Client: What stands out on this target is an aspartate at the point where a helix gives way to a loop: a negative charge that a binder could answer. The target is a PCC domain-containing protein from Actinoplanes, and the binder is a nanobody, each numbered sequentially along the chain shown.

Target sequence: MDIESDGSRIFVRVDRGEDVVATVRLAVERLDLSAAVVTSGVGMVQAAELGSAAGGGKRSFPGLLDLSSLSGSVLRRHGTQVARLQAVLNDARNRTVGGRLIAARCHGVVGVLLAAVDLSMDVSEPPR

Starting nanobody: QVQLVESGGGLVQAGDSLRLSCAASGRTFSSYSMGWFRQALGKEREFVAVIGSASGFTYYTDSVKGRFTISRDNAKNTVYLQMNSLKPEDTAVYYCARMLIQREPGGVRILNVNYWGQGTQVTVSS

Co-folded model of the target and the binder:
């Protein structure tokens, strides 16, 4: 992976063979951020795994898919990093699938945009 | 947006200690790394220390390791630099900074400095 910033925007390049979710988590860890939001993710992936909102199992998609949207958050709470990313993916027949992204291996390059967020007002401090 | 105001500078003797404070205004203090730079007369501004926002990660330039300690209090939106065993070579204007860093094996890369303070003078006489 590679990380660049131009002030308020953080760009993470996910390299071939790297897992998209694991790379985003590692990027946030390397940046030493307690809270980040993912605003965009685009590129080709394979072996995508999606979770369902109903809390069921996961669905696996072994082939190539085009990641057209990636969004969500990466938060650290009590020393534990929690990532929750939602993805939209398209196959070669233009069928769209979506859900919570559990895993996807980068094919070529995937670009991910992040922003650091201040959660001290809302989430990062416990209620009194 | 964000304002950074340093305090605690002054004139001291070699071997003395000082504690610098940096009060941050605005809503983004707790999400960013904070640090200190210094600029001696006629020289370029140089990195001194940084503290991360999540893990308590700290990193120091070699010339201050073991003598300076950076800390933060997010409840007070304040960063501190405890400077012990001061030397005449530590004489400089000290600037607080809000920055984005990338932790690396054995170091840190500074990706961006978003805001600078106005600076506080530290003078160490022999």
């Amino acid at each position: 992976m590679d990380i660049e910033s131009d002030g308020s925007r953080i760009f993470v390049r996910v390299d071939r063979g790297e897992d998209v979710v694991a790379t985003v988590r590692l990027a946030v860890e390397r940046l030493d951020l307690s809270a980040a939001v993912v605003t965009s993710g685009v590129g080709m992936v394979q072996a995508a795994e999606l979770g369902s909102a109903a809390g069921g199992g996961k669905r696996s998609f072994p082939g190539l898919l085009d990641l057209s949207s990636l969004s969500g958050s990466v938060l650290r709470r009590h020393g534990t990093q929690v990532a929750r990313l939602q993805a939209v993916l398209n196959d070669a027949r233009n069928r769209t699938v979506g859900g919570r992204l559990i895993a996807a291996r980068c094919h070529g390059v995937v670009g991910v945009l992040l922003a650091a967020v201040d959660l001290s007002m809302d989430v990062s401090e416990p209620p009194r | 947006q964000v304002q950074l105001v340093e305090s605690g500078g002054g004139l001291v003797q070699a071997g003395d200690s000082l504690r610098l404070s940096c009060a941050a205004s605005g809503r983004t203090f707790s999400s960013y790394s904070m640090g200190w730079f210094r600029q001696a007369l006629g020289k370029e501004r140089e990195f001194v220390a940084v503290i991360g926002s999540a893990s308590g990660f700290t990193y120091y330039t070699d010339s201050v390791k073991g003598r300076f300690t950076i800390s933060r209090d997010n409840a007070k939106n304040t960063v501190y630099l405890q400077m012990n065993s001061l030397k005449p070579e530590d004489t400089a204007v000290y600037y607080c900074a809000r920055m984005l860093i990338q932790r690396e094996p054995g170091g840190v890369r500074i990706l961006n400095v978003n805001y600078w303070g106005q600076g506080t003078q530290v003078t160490v006489s022999s």

That aspartate is D32. How does the starting design meet it?

Consultant: With two loops. In CDR2, the binder's S53, A54 and S55 all hydrogen-bond to D32. In CDR3, the binder's R103 forms a salt bridge with D32 and pairs backbone to backbone with the target's R30. Elsewhere, L100 in CDR3 packs on the target's I10 and L31, while CDR1 reaches A116, V117 and D118. All of this is computed, not measured: the structures are models, and each verdict on binding reflects how a structure prediction model scores that variant's interface.

Client: The first step is in CDR1, Y32→W. The tyrosine packs on the target's A116. What does the larger aromatic do?

Consultant: The modelled interface scores about level, so the reference stays as it is. W32 still packs on A116, which suggests that either flat aromatic ring can cover this small residue.

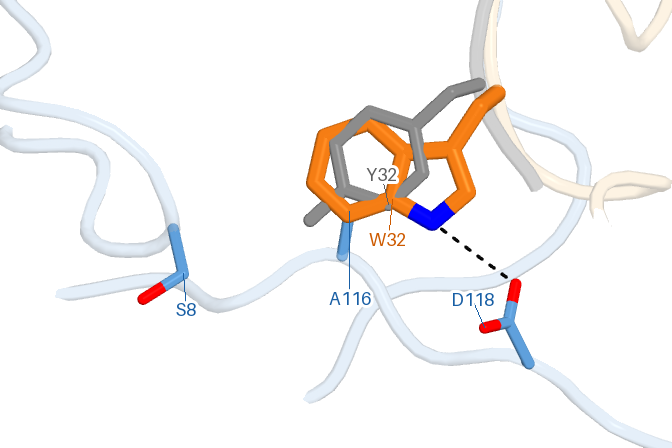
Y32→W near the target's S8, A116 and D118, with the old side chain in gray, the new one in orange and the target's residues in blue. Each close-up shows one of several predicted models, with close polar atoms joined by dashes; the text counts only contacts that most of the models share.

Client: Next is R103→Y in CDR3, at the residue that bridges to D32 and pairs with R30.

Consultant: This variant scores far below the reference, which is kept. The model cannot place Y103 with any confidence. The likely reason is charge: tyrosine is neutral and cannot form a salt bridge with D32.

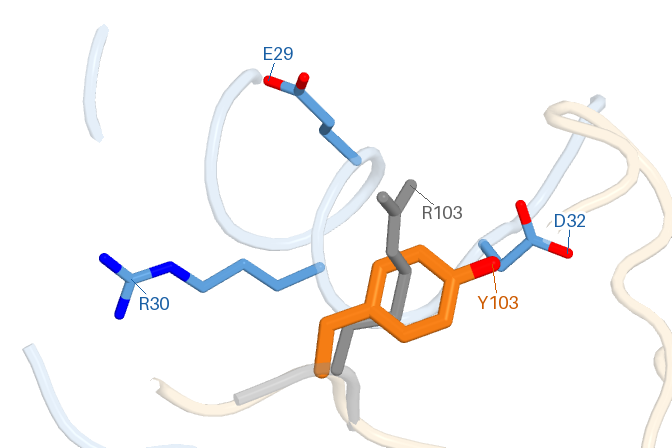
R103→Y beside the target's E29, R30 and D32.

Client: The following step is L100→F, also in CDR3, where the leucine packs on I10 and L31.

Consultant: It comes out ahead in the prediction, and F100 is carried forward into the reference. The phenylalanine packs on the target's S8, I10, L33 and A116, giving up L31. The binder's N112 also gains a hydrogen bond to S5. A larger hydrophobic side chain probably covers more of this mostly nonpolar patch.

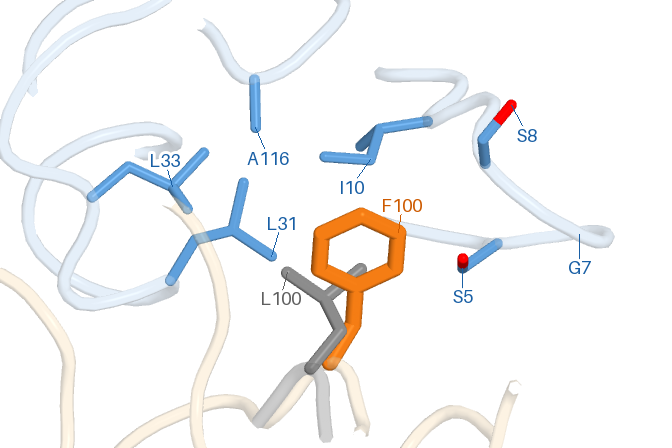
L100→F among the target's S5, G7, S8, I10, L31, L33 and A116.

Client: Now two changes together: F57→L in CDR2, where the phenylalanine only grazes D32, and R103→F, which again replaces the arginine bridging to D32.

Consultant: The pair is predicted to bind more weakly, so neither is kept. L57 now packs on D32 and hydrogen-bonds to it through its backbone. F103 keeps the backbone pairing with R30 and the packing on R30 and D32, but not the salt bridge. That lost charge pairing may explain the drop, though the two changes can't be separated.

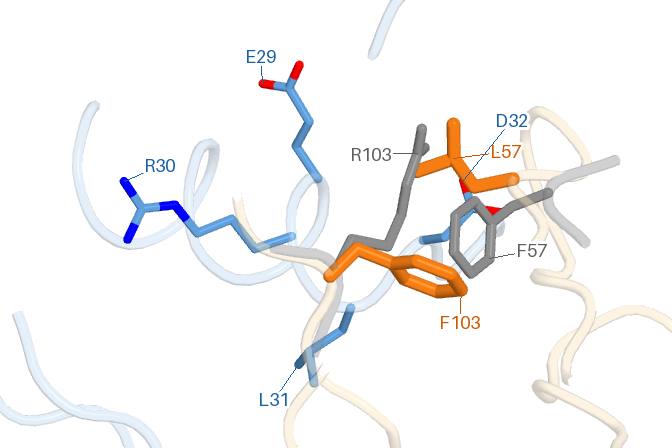
R103→F and F57→L around the target's E29, R30, L31 and D32.

Client: Back in CDR1, the step is S33→Y. The serine makes only light contact with the target's L31.

Consultant: The modelled interface deteriorates badly, and S33 stays. Y33 has no reliable position in the model. Tyrosine is much bulkier than serine, so there may simply be too little room here.

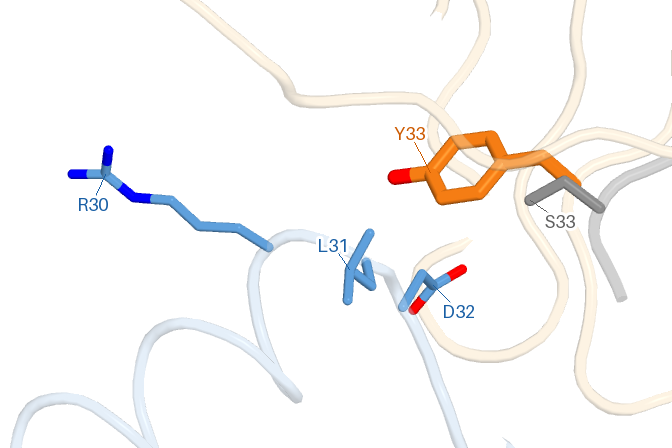
S33→Y near the target's R30, L31 and D32.

Client: CDR2 takes two changes next, G52→A and S53→T. G52 sits lightly against D32, while S53 hydrogen-bonds to it through both backbone and side chain.

Consultant: Together they score below the reference, which does not change. A52 packs on D32, but T53 keeps only a backbone hydrogen bond to it, and the binder's S31 loses its packing on V117. Each change adds a methyl group, which may crowd a closely bonded stretch; which one matters more is unknown.

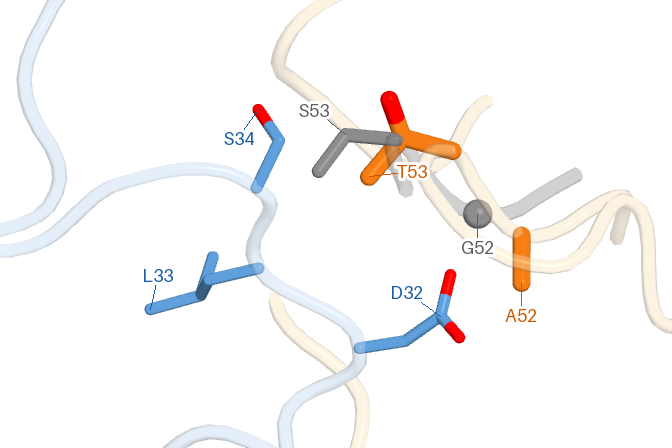
S53→T and G52→A by the target's D32, L33 and S34.

Client: Then R103→Q comes with N112→Q, both in CDR3. R103 has its salt bridge to D32, and N112 hydrogen-bonds to S5 and to the backbone of G7.

Consultant: The double change falls far behind in the prediction and is dropped. Q112 keeps both hydrogen bonds and adds packing on G7. Q103 still pairs with R30's backbone and its side chain bonds to the backbone of E29, but its contact with D32 is gone. Glutamine is polar yet uncharged, so the missing salt bridge is a plausible cause, if not a proven one.

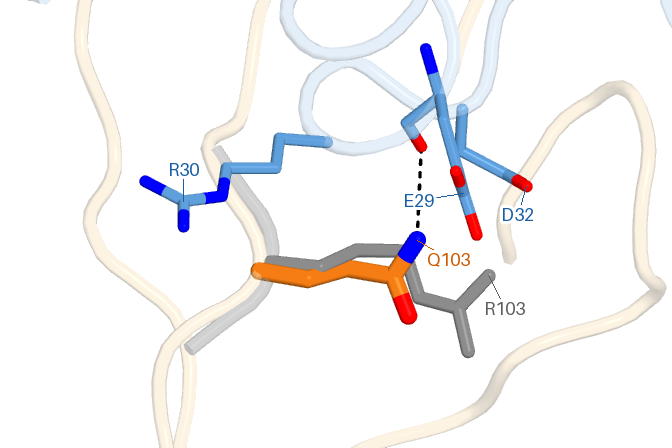
R103→Q beside the target's E29, R30 and D32.

Client: The next pair is S55→N in CDR2 and I101→L in CDR3. S55 hydrogen-bonds to D32 through backbone and side chain; I101 lightly touches R30 and L31.

Consultant: It is predicted to bind much more weakly, and the reference stands. N55 keeps its bonds to D32 and adds one to E29, while L101 touches what I101 did. The visible loss is elsewhere: R103 no longer packs on D32 or bridges to it. The larger asparagine may disturb that arrangement, but the pair leaves this open.

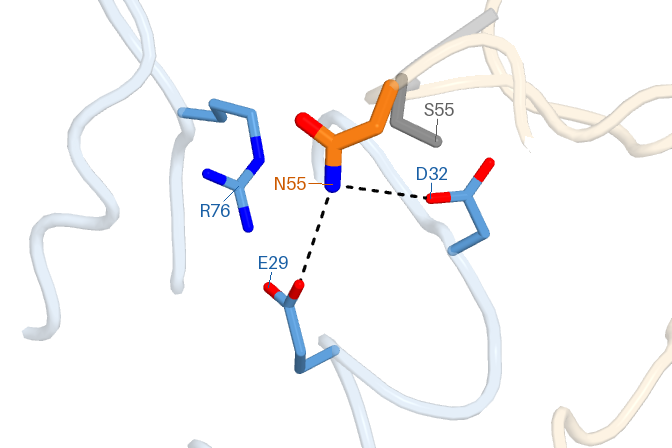
S55→N near the target's E29, D32 and R76.

Client: Now S53→D in CDR2, with L111→Y in CDR3. S53 bonds to D32 as before, and L111 packs on S5.

Consultant: The prediction drops steeply, so both are discarded. Neither new side chain can be placed confidently. An aspartate at 53 puts a second negative charge near D32, and like charges repel, though L111→Y could share the blame.

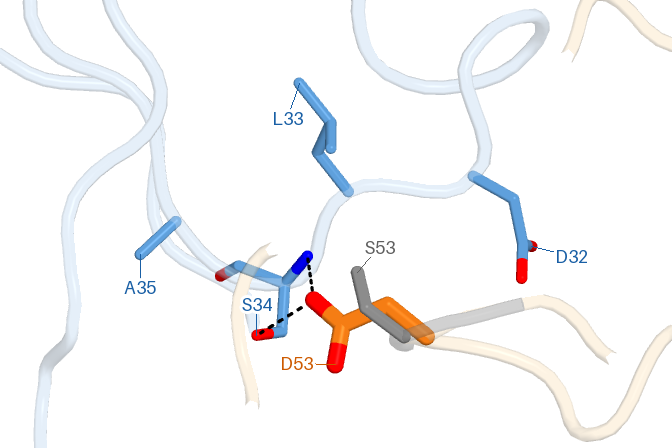
S53→D facing the target's D32, L33, S34 and A35.

Client: Another pair: R27→Y in CDR1, where the arginine brushes D118, and I101→M in CDR3, where the isoleucine brushes R30 and L31.

Consultant: This one scores above the reference, and both Y27 and M101 are carried forward. The contacts explain little. Y27 has no steady contact with the target, M101 lightly touches R30, L31 and D32, and S30 loses its hydrogen bond to D118. L111 does gain packing on the target's I3. Neither change can be credited alone.

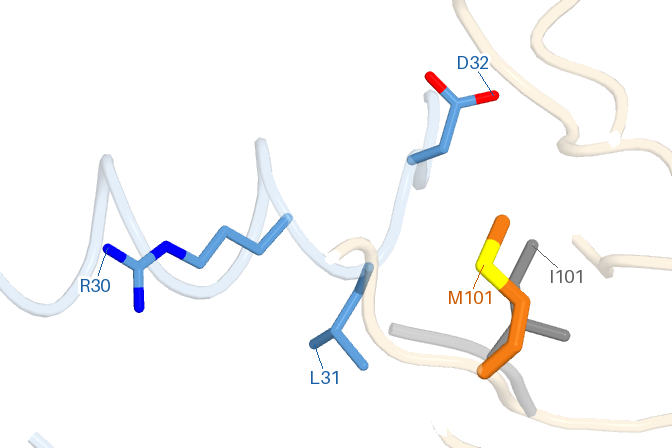
I101→M near the target's R30, L31 and D32.

Client: Position 32 comes up again with Y32→L. The tyrosine still packs on A116.

Consultant: The variant lands far behind, and Y32 remains. L32 also packs on A116, but F100 loses L33, L111 loses I3 and N112 loses its packing on S5. Leucine has no aromatic ring, which may be what this position needs to support its neighbours.

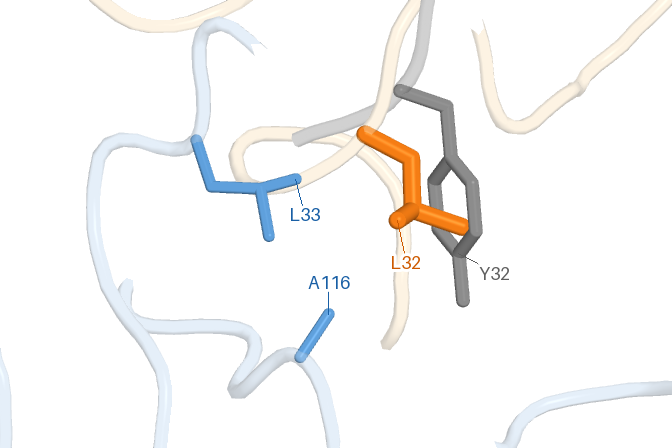
Y32→L beside the target's L33 and A116.

Client: S33 is revisited too, as S33→R. The serine lightly touches L31 and D32.

Consultant: Even with D32 nearby, the positive charge brings no benefit: the modelled interface is much worse, and S33 is kept. R33 has no dependable placement. As with tyrosine, size is the likeliest problem.

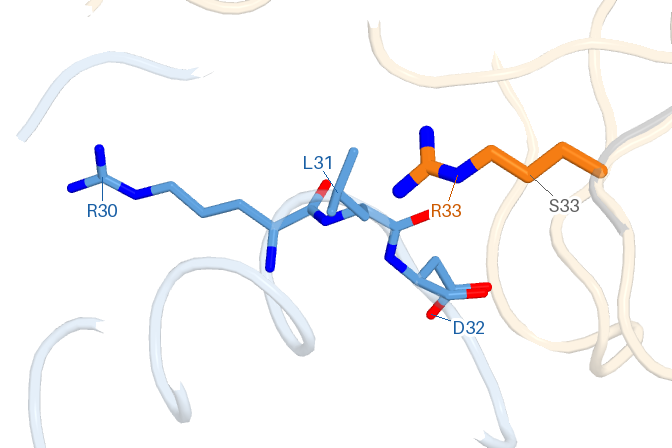
S33→R, laid onto the earlier design's pose, near the target's R30, L31 and D32.

Client: Next, A54→S in CDR2 together with F100→L in CDR3. A54 pairs with D32's backbone and packs on D32, L33, S34 and R76; F100 packs on S8, I10, L33 and A116.

Consultant: The two together come out behind, and the reference is unchanged. S54 gains a side-chain hydrogen bond to R76 but no longer packs on L33. L100 falls back to I10 and L31, and Y32 loses its packing on A116. Lost hydrophobic cover is a reasonable explanation, with the shares of the two changes unresolved.

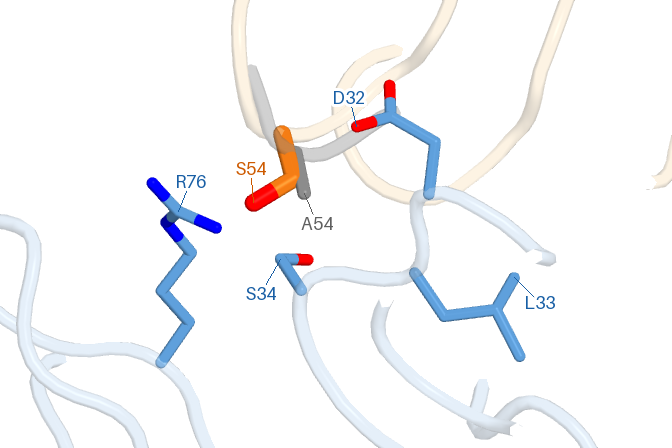
A54→S by the target's D32, L33, S34 and R76.

Client: F100 is then changed alone, F100→S, from the same four contacts.

Consultant: The predicted binding weakens sharply, so F100 stays. S100 merely grazes S5, and N112 loses its packing there. A small polar side chain can't fill the space of a large hydrophobic one.

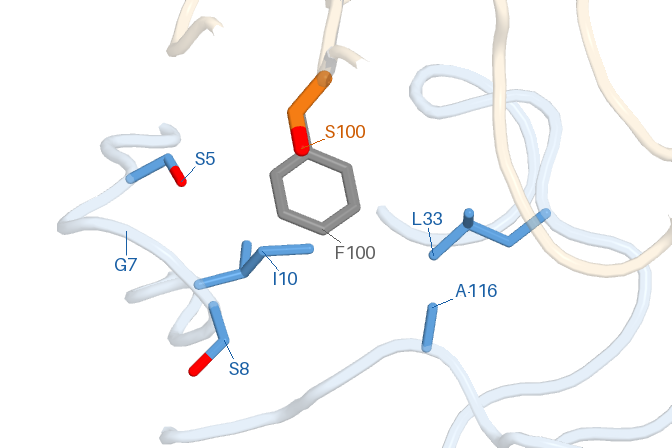
F100→S among the target's S5, G7, S8, I10, L33 and A116.

Client: Last comes R109→K in CDR3. The arginine forms a salt bridge with the target's D2 and hydrogen-bonds to the backbone of I3.

Consultant: There is no real difference in the score, and R109 is retained. K109 only skims I3, so both polar contacts vanish without a visible cost. The contacts don't explain that; perhaps they count for little in this prediction.

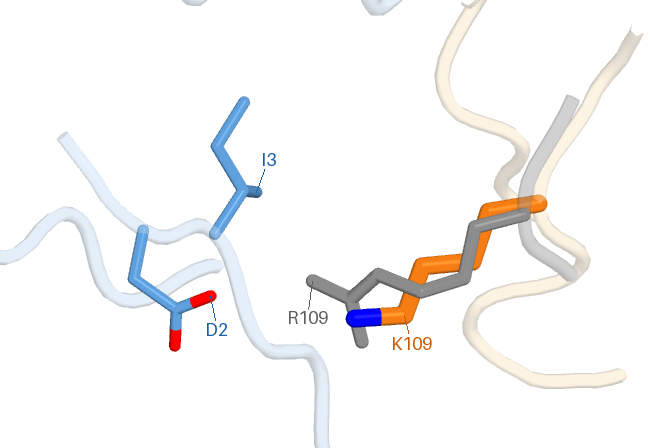
R109→K near the target's D2 and I3.

Client: So which design finishes as the overall best?

Consultant: The one carrying L100→F, R27→Y and I101→M, which is predicted to bind far more tightly than the start.

Final nanobody: QVQLVESGGGLVQAGDSLRLSCAASGYTFSSYSMGWFRQALGKEREFVAVIGSASGFTYYTDSVKGRFTISRDNAKNTVYLQMNSLKPEDTAVYYCARMFMQREPGGVRILNVNYWGQGTQVTVSS

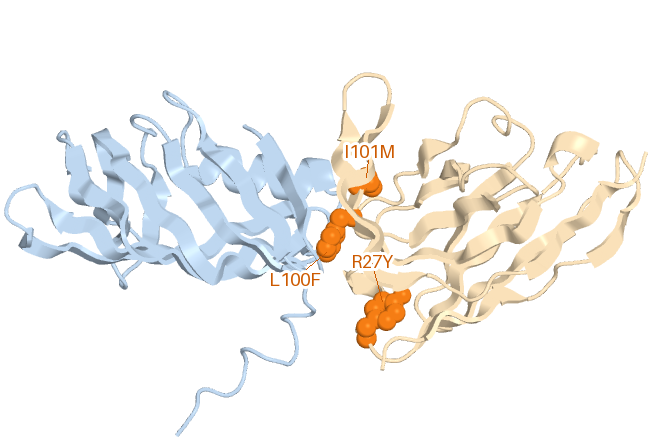
The whole final complex, with the target in pale blue, the binder in pale orange and the side chains that differ from the start as orange spheres.

Client: What does this target want from a binder?

Consultant: The predictions favor answering D32 first. They favor arginine at 103: Y, F and Q all score lower, and none can make the salt bridge, though F and Q were each tested with a partner. Around it, they favor keeping the small CDR2 residues S53, A54 and S55. Every change there scores lower, but always in a pair, so the evidence is suggestive only. Adding a negative charge beside D32 looks unwise.

The second need is a large hydrophobic side chain at 100, over I10, L33 and A116. Phenylalanine is favored over leucine, and serine fares badly. Next to it, position 32 favors an aromatic: Y and W score alike, while L falls far behind. Position 33 should stay small, since both Y and R are heavily penalized. Position 109 seems tolerant of lysine, and the benefit of Y27 with M101 belongs to the pair until each is tested alone. Whether any of these designs really binds remains unknown.